# Designing a nanobody against a phage protein

The target, a phage protein: MIDNLLDGLKEGRIKAAEFGQGVDKAMKETLEGTNISAEQLQKWGQAVANGGKEGSAAMTEIAQALSEVDDETKRNELGVKLFGR

The starting nanobody, numbered sequentially along its chain: QVQLQESGGGLVQPGGSLRLSCAASGLRSRRRVFGWFRQAPGKEREFVAMIILEDGSTDYADSVKGRFTISRDNGKNTVYLQMDSLKPEDTAVYYCAAAFLTDLVSRSEDRYYSWGQGTQVTVSS

A model of the two together, with the target as the first chain:
Amino acid sequence: MIDNLLDGLKEGRIKAAEFGQGVDKAMKETLEGTNISAEQLQKWGQAVANGGKEGSAAMTEIAQALSEVDDETKRNELGVKLFGR
Amino acid sequence: QVQLQESGGGLVQPGGSLRLSCAASGLRSRRRVFGWFRQAPGKEREFVAMIILEDGSTDYADSVKGRFTISRDNGKNTVYLQMDSLKPEDTAVYYCAAAFLTDLVSRSEDRYYSWGQGTQVTVSS
Repeated sequence: MIDNLLDGLKEGRIKAAEFGQGVDKAMKETLEGTNISAEQLQKWGQAVANGGKEGSAAMTEIAQALSEVDDETKRNELGVKLFGR
Repeated sequence: QVQLQESGGGLVQPGGSLRLSCAASGLRSRRRVFGWFRQAPGKEREFVAMIILEDGSTDYADSVKGRFTISRDNGKNTVYLQMDSLKPEDTAVYYCAAAFLTDLVSRSEDRYYSWGQGTQVTVSS
């Protein structure tokens, strides 16, 4: 089960890196009411795009932040947008 | 949602002491890094100190080593910054911040996802 999560994170790396260039209005609306700000998501995306230890840490942080989103609908929407699932 | 509230700022004479507090709510895990940052007028926000909530490990900026002590209250999700031997150059807004604990523990503010509103510390005659 943990292997499936890790595979999802690896496959979602390119999608997460795209947020490093900016977070659009639709995503900003999905983030409302969560502990994930658009600014922070963009910083995490930039770190993912840079790769290495910085990128790996950012992927871990995104996954941890997503797991703590209480709203199931928002959590599912963010999961799809960030990891394609 | 994680929320952070700083308190304890104020006006103090050089050589004096202050203790800042940061009360955290909404934490789901002790796998967190708490940091204090400060921003003086016209300057970039800079790292002051951090503590790993889970094991108590600390790190300090060179400019505050030996004068400031970061600590935690394991019974409450509260982090403290004891500031002794205060100097005029310590004047700043002090911010408490939280980050997830990962293999890369960083002094960079870009890793901190949650921030308090700040508390003013003024060291002046």

All structures and effects on binding here are computed, and none has been tested by experiment.

1. The first variant carries R32Y and L101P. In the starting nanobody, Arg32 in CDR1 forms a salt bridge with the target's Glu68, while Leu101 in CDR3 just grazes the target's Gln64. The pair is predicted to weaken binding greatly, and the starting design stays. No reliable bound arrangement emerges. Tyrosine gives up a charge and proline restricts the backbone, so a distorted CDR3 is one possible cause.

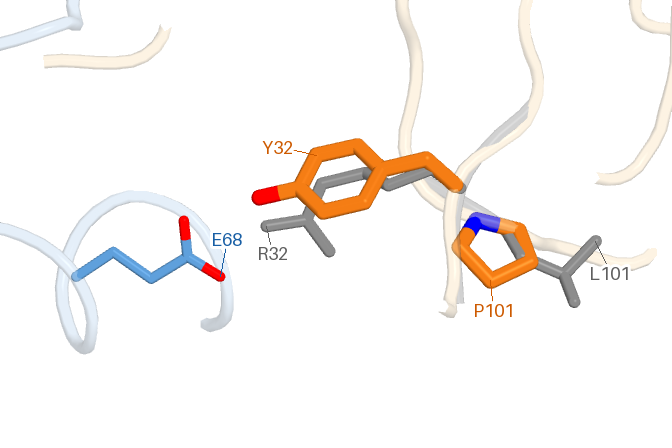
R32Y and L101P overlaid on the earlier design's pose near Glu68, with old side chains in gray, new ones in orange and target residues in blue. Each close-up shows one of several predicted models, with close polar atoms joined by dashes; the text counts only contacts that most of the models share.

2. Next come R28K and L104F. Arg28 in CDR1 rests against the target's Glu68 and pairs with its Asp70, and Leu104 in CDR3 lies on the target's Glu54 and Ala57. This variant is more likely to bind, by the model, and becomes the best design so far. Lys28 keeps the arginine's contacts, while Phe104 also reaches the target's Lys53. The broader ring may cover this helical surface better, though the lysine could share the credit.

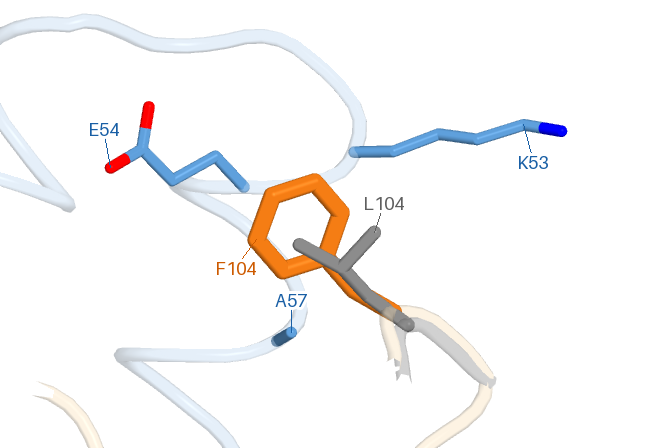
L104F beside the target's Lys53, Glu54 and Ala57.

3. T102S and Y113F both alter CDR3. Thr102 sits against the target's Ala57, Thr60 and Glu61, and Tyr113 against its Gln40 and Trp44. The replacements are expected to reduce affinity sharply and are dropped. Ser102 hydrogen-bonds to Glu61 but loses Ala57 and Thr60. Phe113 keeps its neighbors and adds the target's Asn35, and the nanobody's Leu101 gains a backbone hydrogen bond to the target's Gln64. Threonine's methyl group may be worth more than these additions.

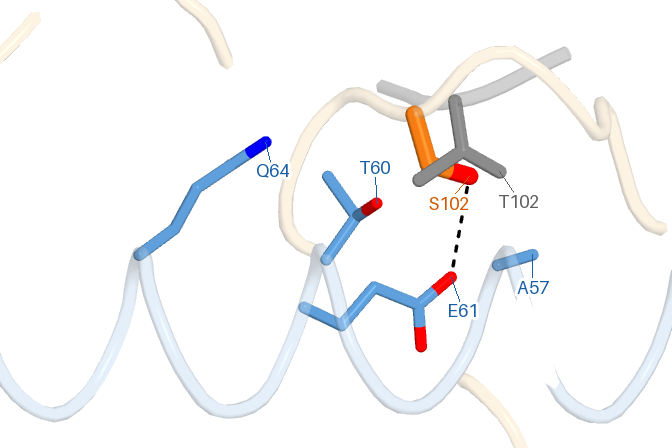
T102S with the target's Ala57, Thr60, Glu61 and Gln64.

4. This variant combines F104L, R111Y and Y112F in CDR3. Phe104 covers the target's Lys53, Glu54 and Ala57, Arg111 forms a salt bridge with its Glu61, and Tyr112 only brushes its Gln40. By the model, the result is far less likely to bind, so it is set aside. Its position on the target is uncertain. Tyrosine cannot supply arginine's positive charge, which may be the main cost.

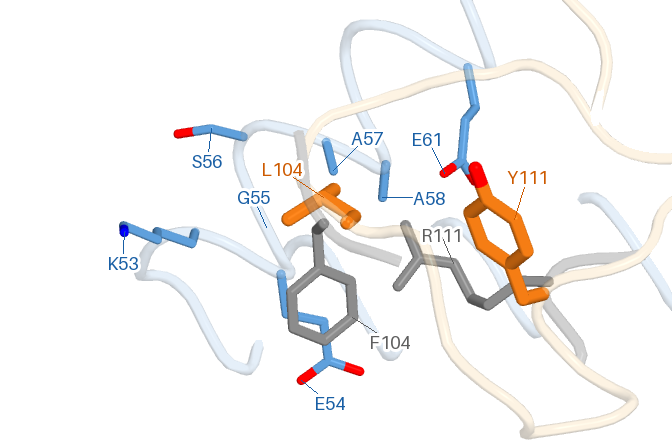
F104L and R111Y overlaid on the earlier design's pose, near target residues Lys53 through Ala58 and Glu61.

5. F104V shrinks the side chain over the target's Lys53, Glu54 and Ala57. It comes with D110N, at a CDR3 aspartate that forms a salt bridge with the target's Lys43 and a backbone hydrogen bond with its Gln40. Together they are predicted to impair binding, and neither is kept. Val104 no longer reaches Glu54. Asn110 retains the hydrogen bond and still touches Lys43, but without the salt bridge. Either loss could account for the decline.

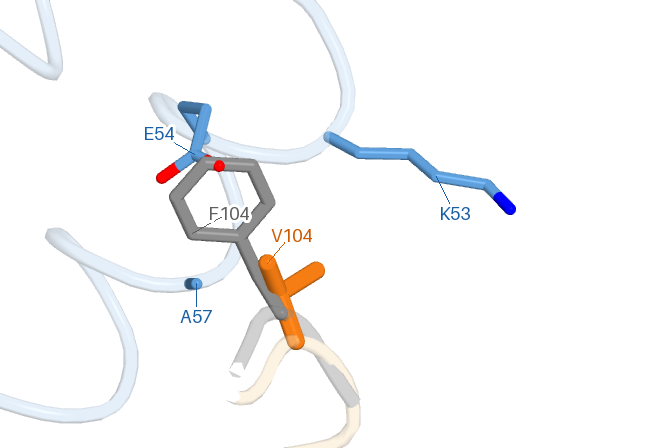
F104V beside the target's Lys53, Glu54 and Ala57.

6. R32K, L101I and D110R replace the nanobody's charged partners for the target's Glu68 and Lys43, along with the leucine skimming its Gln64. Affinity is expected to fall steeply, and the best design so far stands. The model cannot place this variant with confidence. The first two replacements are conservative, but the third puts a positive charge next to Lys43, plausibly turning attraction into repulsion.

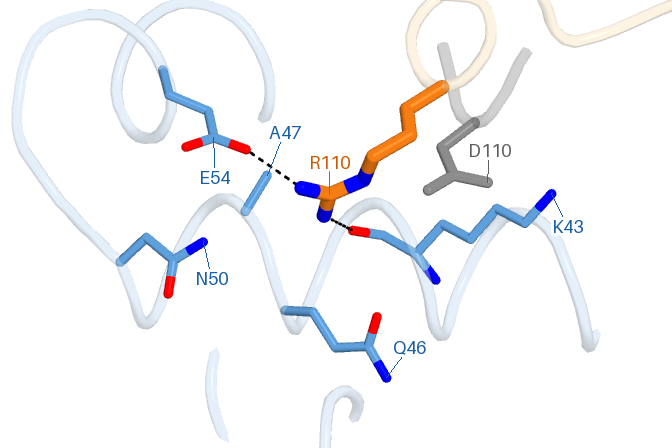
D110R near the target's Lys43, Gln46, Ala47, Asn50 and Glu54.

7. D110S and Y113L act on neighboring parts of the target, where the nanobody's Asp110 meets Gln40 and Lys43 and its Tyr113 meets Gln40 and Trp44. The variant is predicted to bind much more weakly and is discarded. With no dependable complex to inspect, the likely explanation is that serine lacks the charge for Lys43, while leucine offers Trp44 no aromatic face.

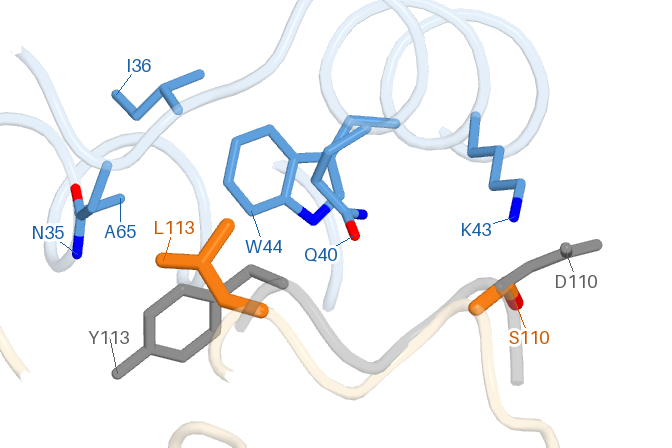
Y113L and D110S among the target's Asn35, Ile36, Gln40, Lys43, Trp44 and Ala65.

8. R32Y and Y113F return, now with F100Y. Arg32 pairs with the target's Glu68, and Tyr113 leans on its Gln40 and Trp44. Phe100 in CDR3 nestles among the target's Trp44, Glu61, Gln64, Ala65 and Glu68. The combination is predicted to strengthen binding greatly, making this the best design so far. Tyr100 keeps those neighbors and adds hydrogen bonds to the target's Asn35 and Glu68. Tyr32 also hydrogen-bonds to Glu68, and Phe113 extends to Asn35. Elsewhere, the nanobody's Arg111 gains contact with the target's Ala58, its Val2 settles against Asn35, and its Gln1 shifts from Asn35 toward the target's Gly33. The new hydroxyl at position 100 is a plausible source of the gain, although no replacement is isolated. The losses in variants 1 and 3 now look more attributable to Pro101 and Ser102, or to context.

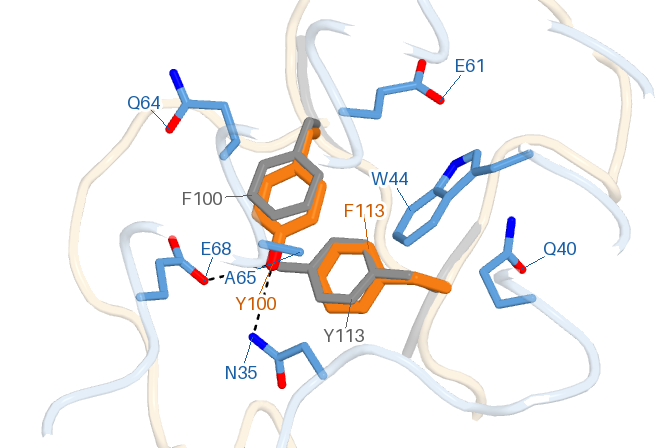
F100Y and Y113F with the target's Asn35, Gln40, Trp44, Glu61, Gln64, Ala65 and Glu68.

9. Y32H, F104L and S106G follow. Tyr32 hydrogen-bonds to the target's Glu68, Phe104 spans its Lys53, Glu54 and Ala57, and Ser106 in CDR3 has no lasting target contact. The model rates this variant much less likely to bind, and it goes no further. No clear binding geometry is found. Histidine may fall short of Glu68, leucine covers less surface, and glycine could loosen the loop.

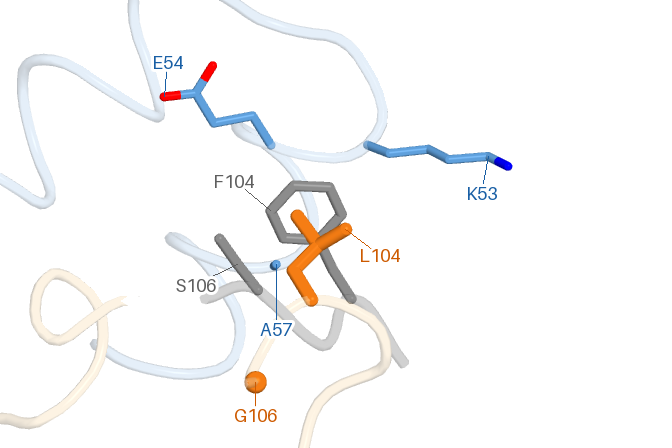
F104L and S106G with the target's Lys53, Glu54 and Ala57.

10. T102Q, F104H and R111N all lie along one helical stretch of the target. There the nanobody's Thr102 meets Ala57, Thr60 and Glu61, its Phe104 meets Lys53, Glu54 and Ala57, and its Arg111 meets Ala58 and Glu61. A large drop in affinity is expected, so none is retained. The complex is too uncertain to read. More polar groups may suit the small alanine surface poorly, and asparagine cannot form the Glu61 salt bridge.

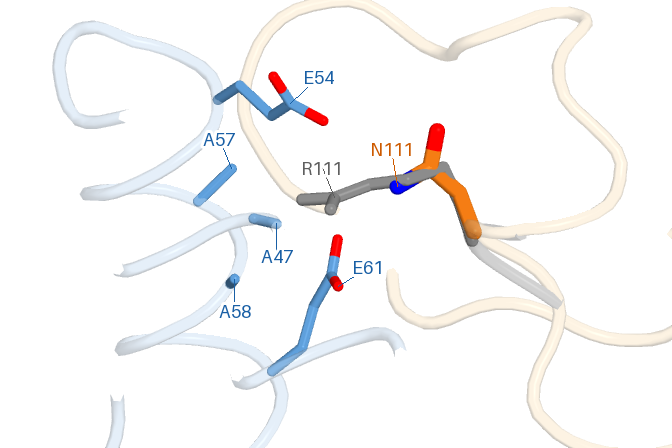
R111N overlaid on the earlier design's pose, near the target's Ala47, Glu54, Ala57, Ala58 and Glu61.

11. T102S and F104L trim the nanobody side chains that share the target's Ala57, with Thr102 also touching Thr60 and Glu61 and Phe104 touching Lys53 and Glu54. Binding is predicted to be severely impaired, and the pair is rejected. The model finds no trustworthy placement. Leucine was workable in the starting design, so suspicion falls more on serine, or on thinning both contacts at once.

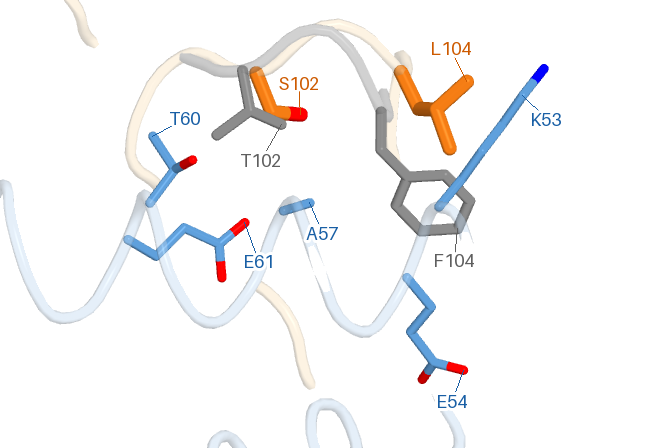
T102S and F104L overlaid on the earlier design's pose, with the target's Lys53, Glu54, Ala57, Thr60 and Glu61.

12. Here T102S is paired with S106G. Thr102 contacts the target's Ala57, Thr60 and Glu61, whereas Ser106 makes no regular contact. This variant is far less likely to bind, by the model, and is not carried forward. Its bound structure is unresolved. Ser102 has now accompanied large predicted losses with different partners, which suggests that threonine's methyl matters, though a more flexible loop could contribute.

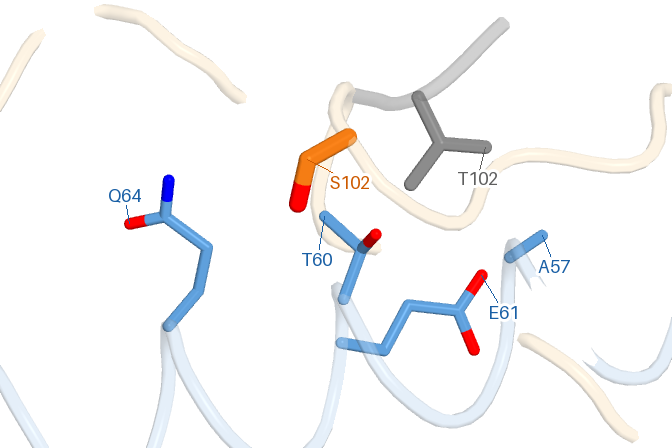
T102S overlaid on the earlier design's pose, beside the target's Ala57, Thr60, Glu61 and Gln64.

13. Y32H changes the nanobody's CDR1 hydrogen-bond partner for the target's Glu68, and V105P changes a CDR3 residue with no consistent target contact. The two are expected to reduce affinity substantially and are left behind. His32 only grazes Glu68, and Pro105 remains uninvolved. The nanobody's Phe104 loses the target's Glu54, its Val2 loosens from the target's Asn35, and its Gln1 shifts from Gly33 back toward Asn35. Histidine seems too short to stand in for tyrosine, and proline may displace the adjacent Phe104.

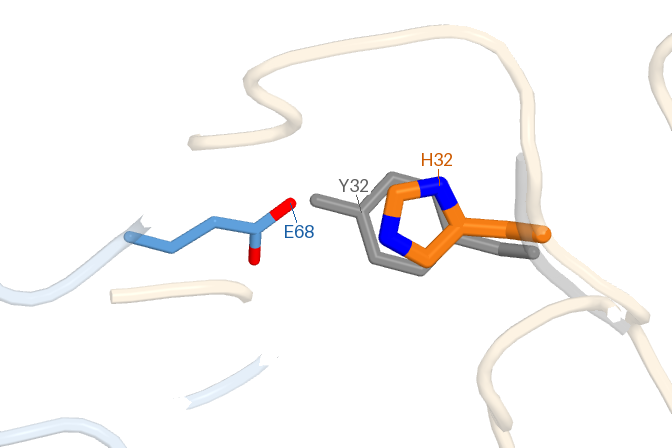
Y32H beside the target's Glu68.

14. K28R, Y100F and F104L restore starting residues. Lys28 contacts the target's Glu68 and Asp70, Tyr100 hydrogen-bonds to its Asn35 and Glu68, and Phe104 covers its Lys53, Glu54 and Ala57. The reversal is predicted to weaken binding markedly, so the best design so far is unchanged. No convincing complex forms in the model. Only Tyr32 and Phe113 distinguish this variant from the start, so they appear to need support from at least one of the replacements just undone.

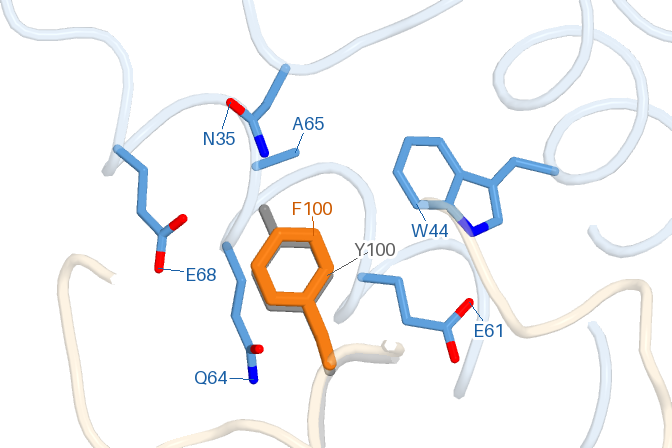
Y100F among the target's Asn35, Trp44, Glu61, Gln64, Ala65 and Glu68.

15. Y100T, R111Y and Y112H rework CDR3. Tyr100 bridges the target's Asn35, Trp44 and the helix from Glu61 to Glu68, Arg111 contacts its Ala58 and Glu61, and Tyr112 lightly touches its Gln40. The model makes binding much less likely, and the variant is dropped. Its placement is unreliable. Threonine is probably too small to fill the tyrosine's space, and Glu61 loses its charged partner as well.

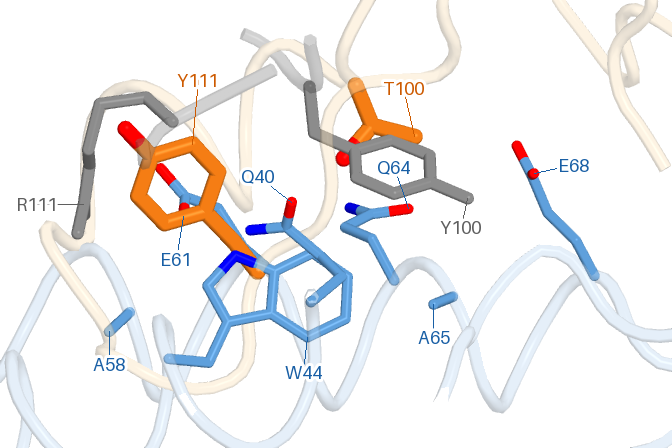
Y100T and R111Y overlaid on the earlier design's pose, with the target's Gln40, Trp44, Ala58, Glu61, Gln64, Ala65 and Glu68.

16. Y32D, F104N and F113S exchange aromatic rings for small polar groups. Tyr32 bonds to the target's Glu68, Phe104 lies over its Lys53, Glu54 and Ala57, and Phe113 meets its Asn35, Gln40 and Trp44. Expected affinity falls a long way, and nothing is kept. The model settles on no firm arrangement. Aspartate probably repels Glu68, while asparagine and serine would leave much of the covered surface bare.

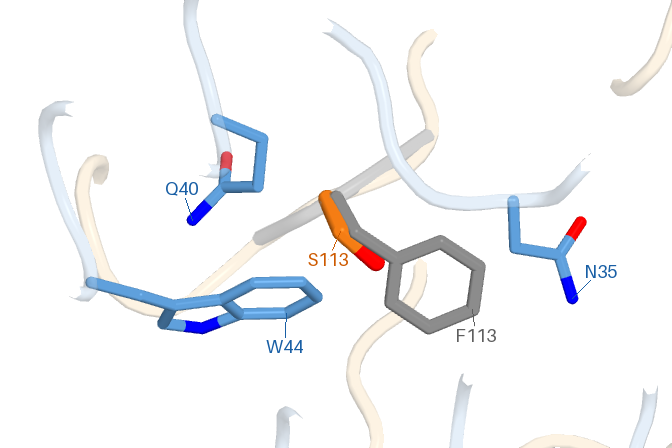
F113S overlaid on the earlier design's pose, near the target's Asn35, Gln40 and Trp44.

17. F104Y adds a hydroxyl to the ring over the target's Lys53, Glu54 and Ala57, and R111T replaces the arginine at its Ala58 and Glu61. These replacements are predicted to impair binding heavily and are not adopted. The resulting complex is uncertain. Threonine has neither arginine's reach nor its charge, a likely cost that leaves the merit of Tyr104 unknown.

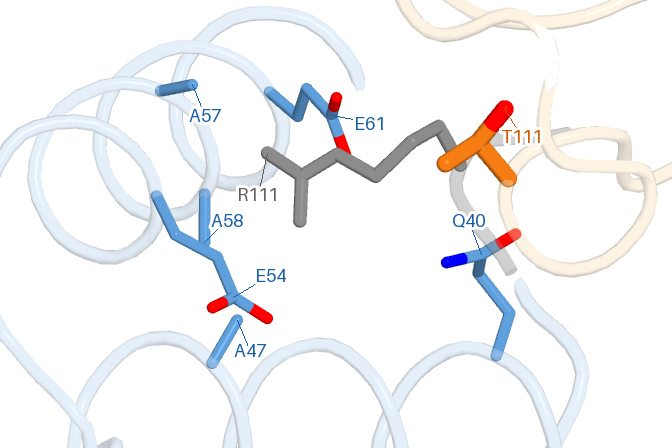
R111T near the target's Gln40, Ala47, Glu54, Ala57, Ala58 and Glu61.

18. Y32L, R111F and F113L bring in nonpolar side chains. Tyr32 and Arg111 are the nanobody's polar partners for the target's Glu68 and Glu61, and Phe113 rests by its Asn35, Gln40 and Trp44. By the model, this variant is far less likely to bind, so it is passed over. It has no well-defined position on the target. Nonpolar groups probably leave the glutamates poorly compensated, and leucine may fit Trp44 less well than a ring.

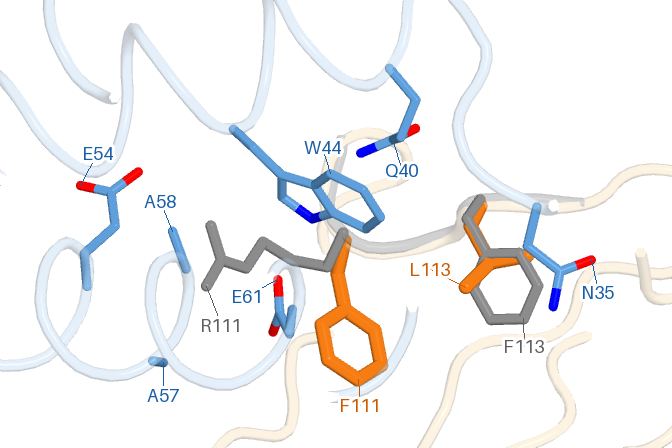
R111F and F113L overlaid on the earlier design's pose, with the target's Asn35, Gln40, Trp44, Glu54, Ala57, Ala58 and Glu61.

19. Y100F, T102I and F113R alter CDR3. Tyr100 hydrogen-bonds to the target's Asn35 and Glu68, Thr102 fits against its Ala57, Thr60 and Glu61, and Phe113 adjoins its Asn35, Gln40 and Trp44. The set is predicted to weaken binding greatly and is discarded. No dependable structure shows why. Phenylalanine cannot make the tyrosine's hydrogen bonds, isoleucine may crowd the helix, and arginine puts a charge where a neutral ring fitted.

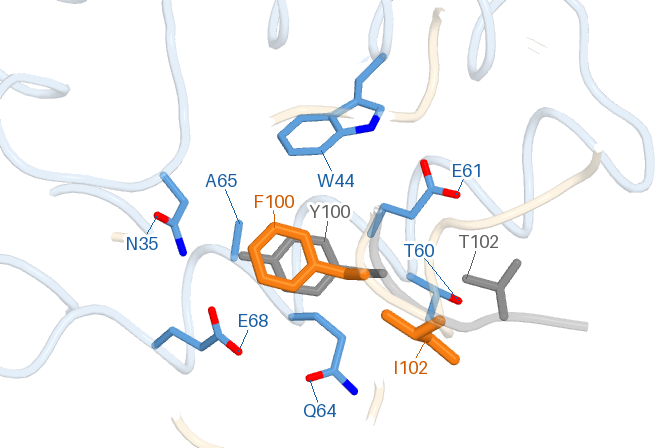
Y100F and T102I overlaid on the earlier design's pose, with the target's Asn35, Trp44, Thr60, Glu61, Gln64, Ala65 and Glu68.

The best design overall is variant 8, which carries R28K, R32Y, F100Y, L104F and Y113F. Its interface is modeled with confidence, and it is predicted to bind much more strongly than the starting nanobody.

Its sequence: QVQLQESGGGLVQPGGSLRLSCAASGLKSRRYVFGWFRQAPGKEREFVAMIILEDGSTDYADSVKGRFTISRDNGKNTVYLQMDSLKPEDTAVYYCAAAYLTDFVSRSEDRYFSWGQGTQVTVSS

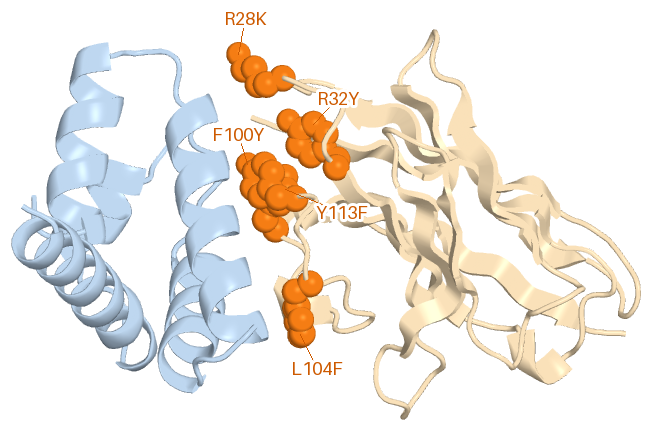
The whole final complex, with the target in pale blue, the nanobody in pale orange and the side chains that differ from the start as orange spheres.

The predictions favor a nanobody whose CDR3 lays aromatic rings across this target's helices. Tyrosine at position 100 is central, contacting the target's Trp44 and the helix from Glu61 to Glu68 while hydrogen-bonding to Asn35 and Glu68. Phenylalanine is favored at 113, beside the target's Asn35, Gln40 and Trp44, and at 104, over its Lys53, Glu54 and Ala57. Position 102 appears to need threonine's compact, branched shape against the target's Ala57, Thr60 and Glu61.

Around these, the predictions favor complementary polar groups: the nanobody's Asp110 for the target's Lys43, Arg111 for Glu61, Lys28 for Asp70, and Tyr32 for Glu68. The nanobody's framework residues Gln1 and Val2 add contacts with the target loop from Gly33 to Asn35, though neither was varied.

The predictions argue against shrinking the rings, putting serine at 102, removing or reversing the charges at 110 and 111, and adding proline or glycine to CDR3. Every variant changed several residues together, so these preferences are inferred from combinations, and each may depend on its neighbors.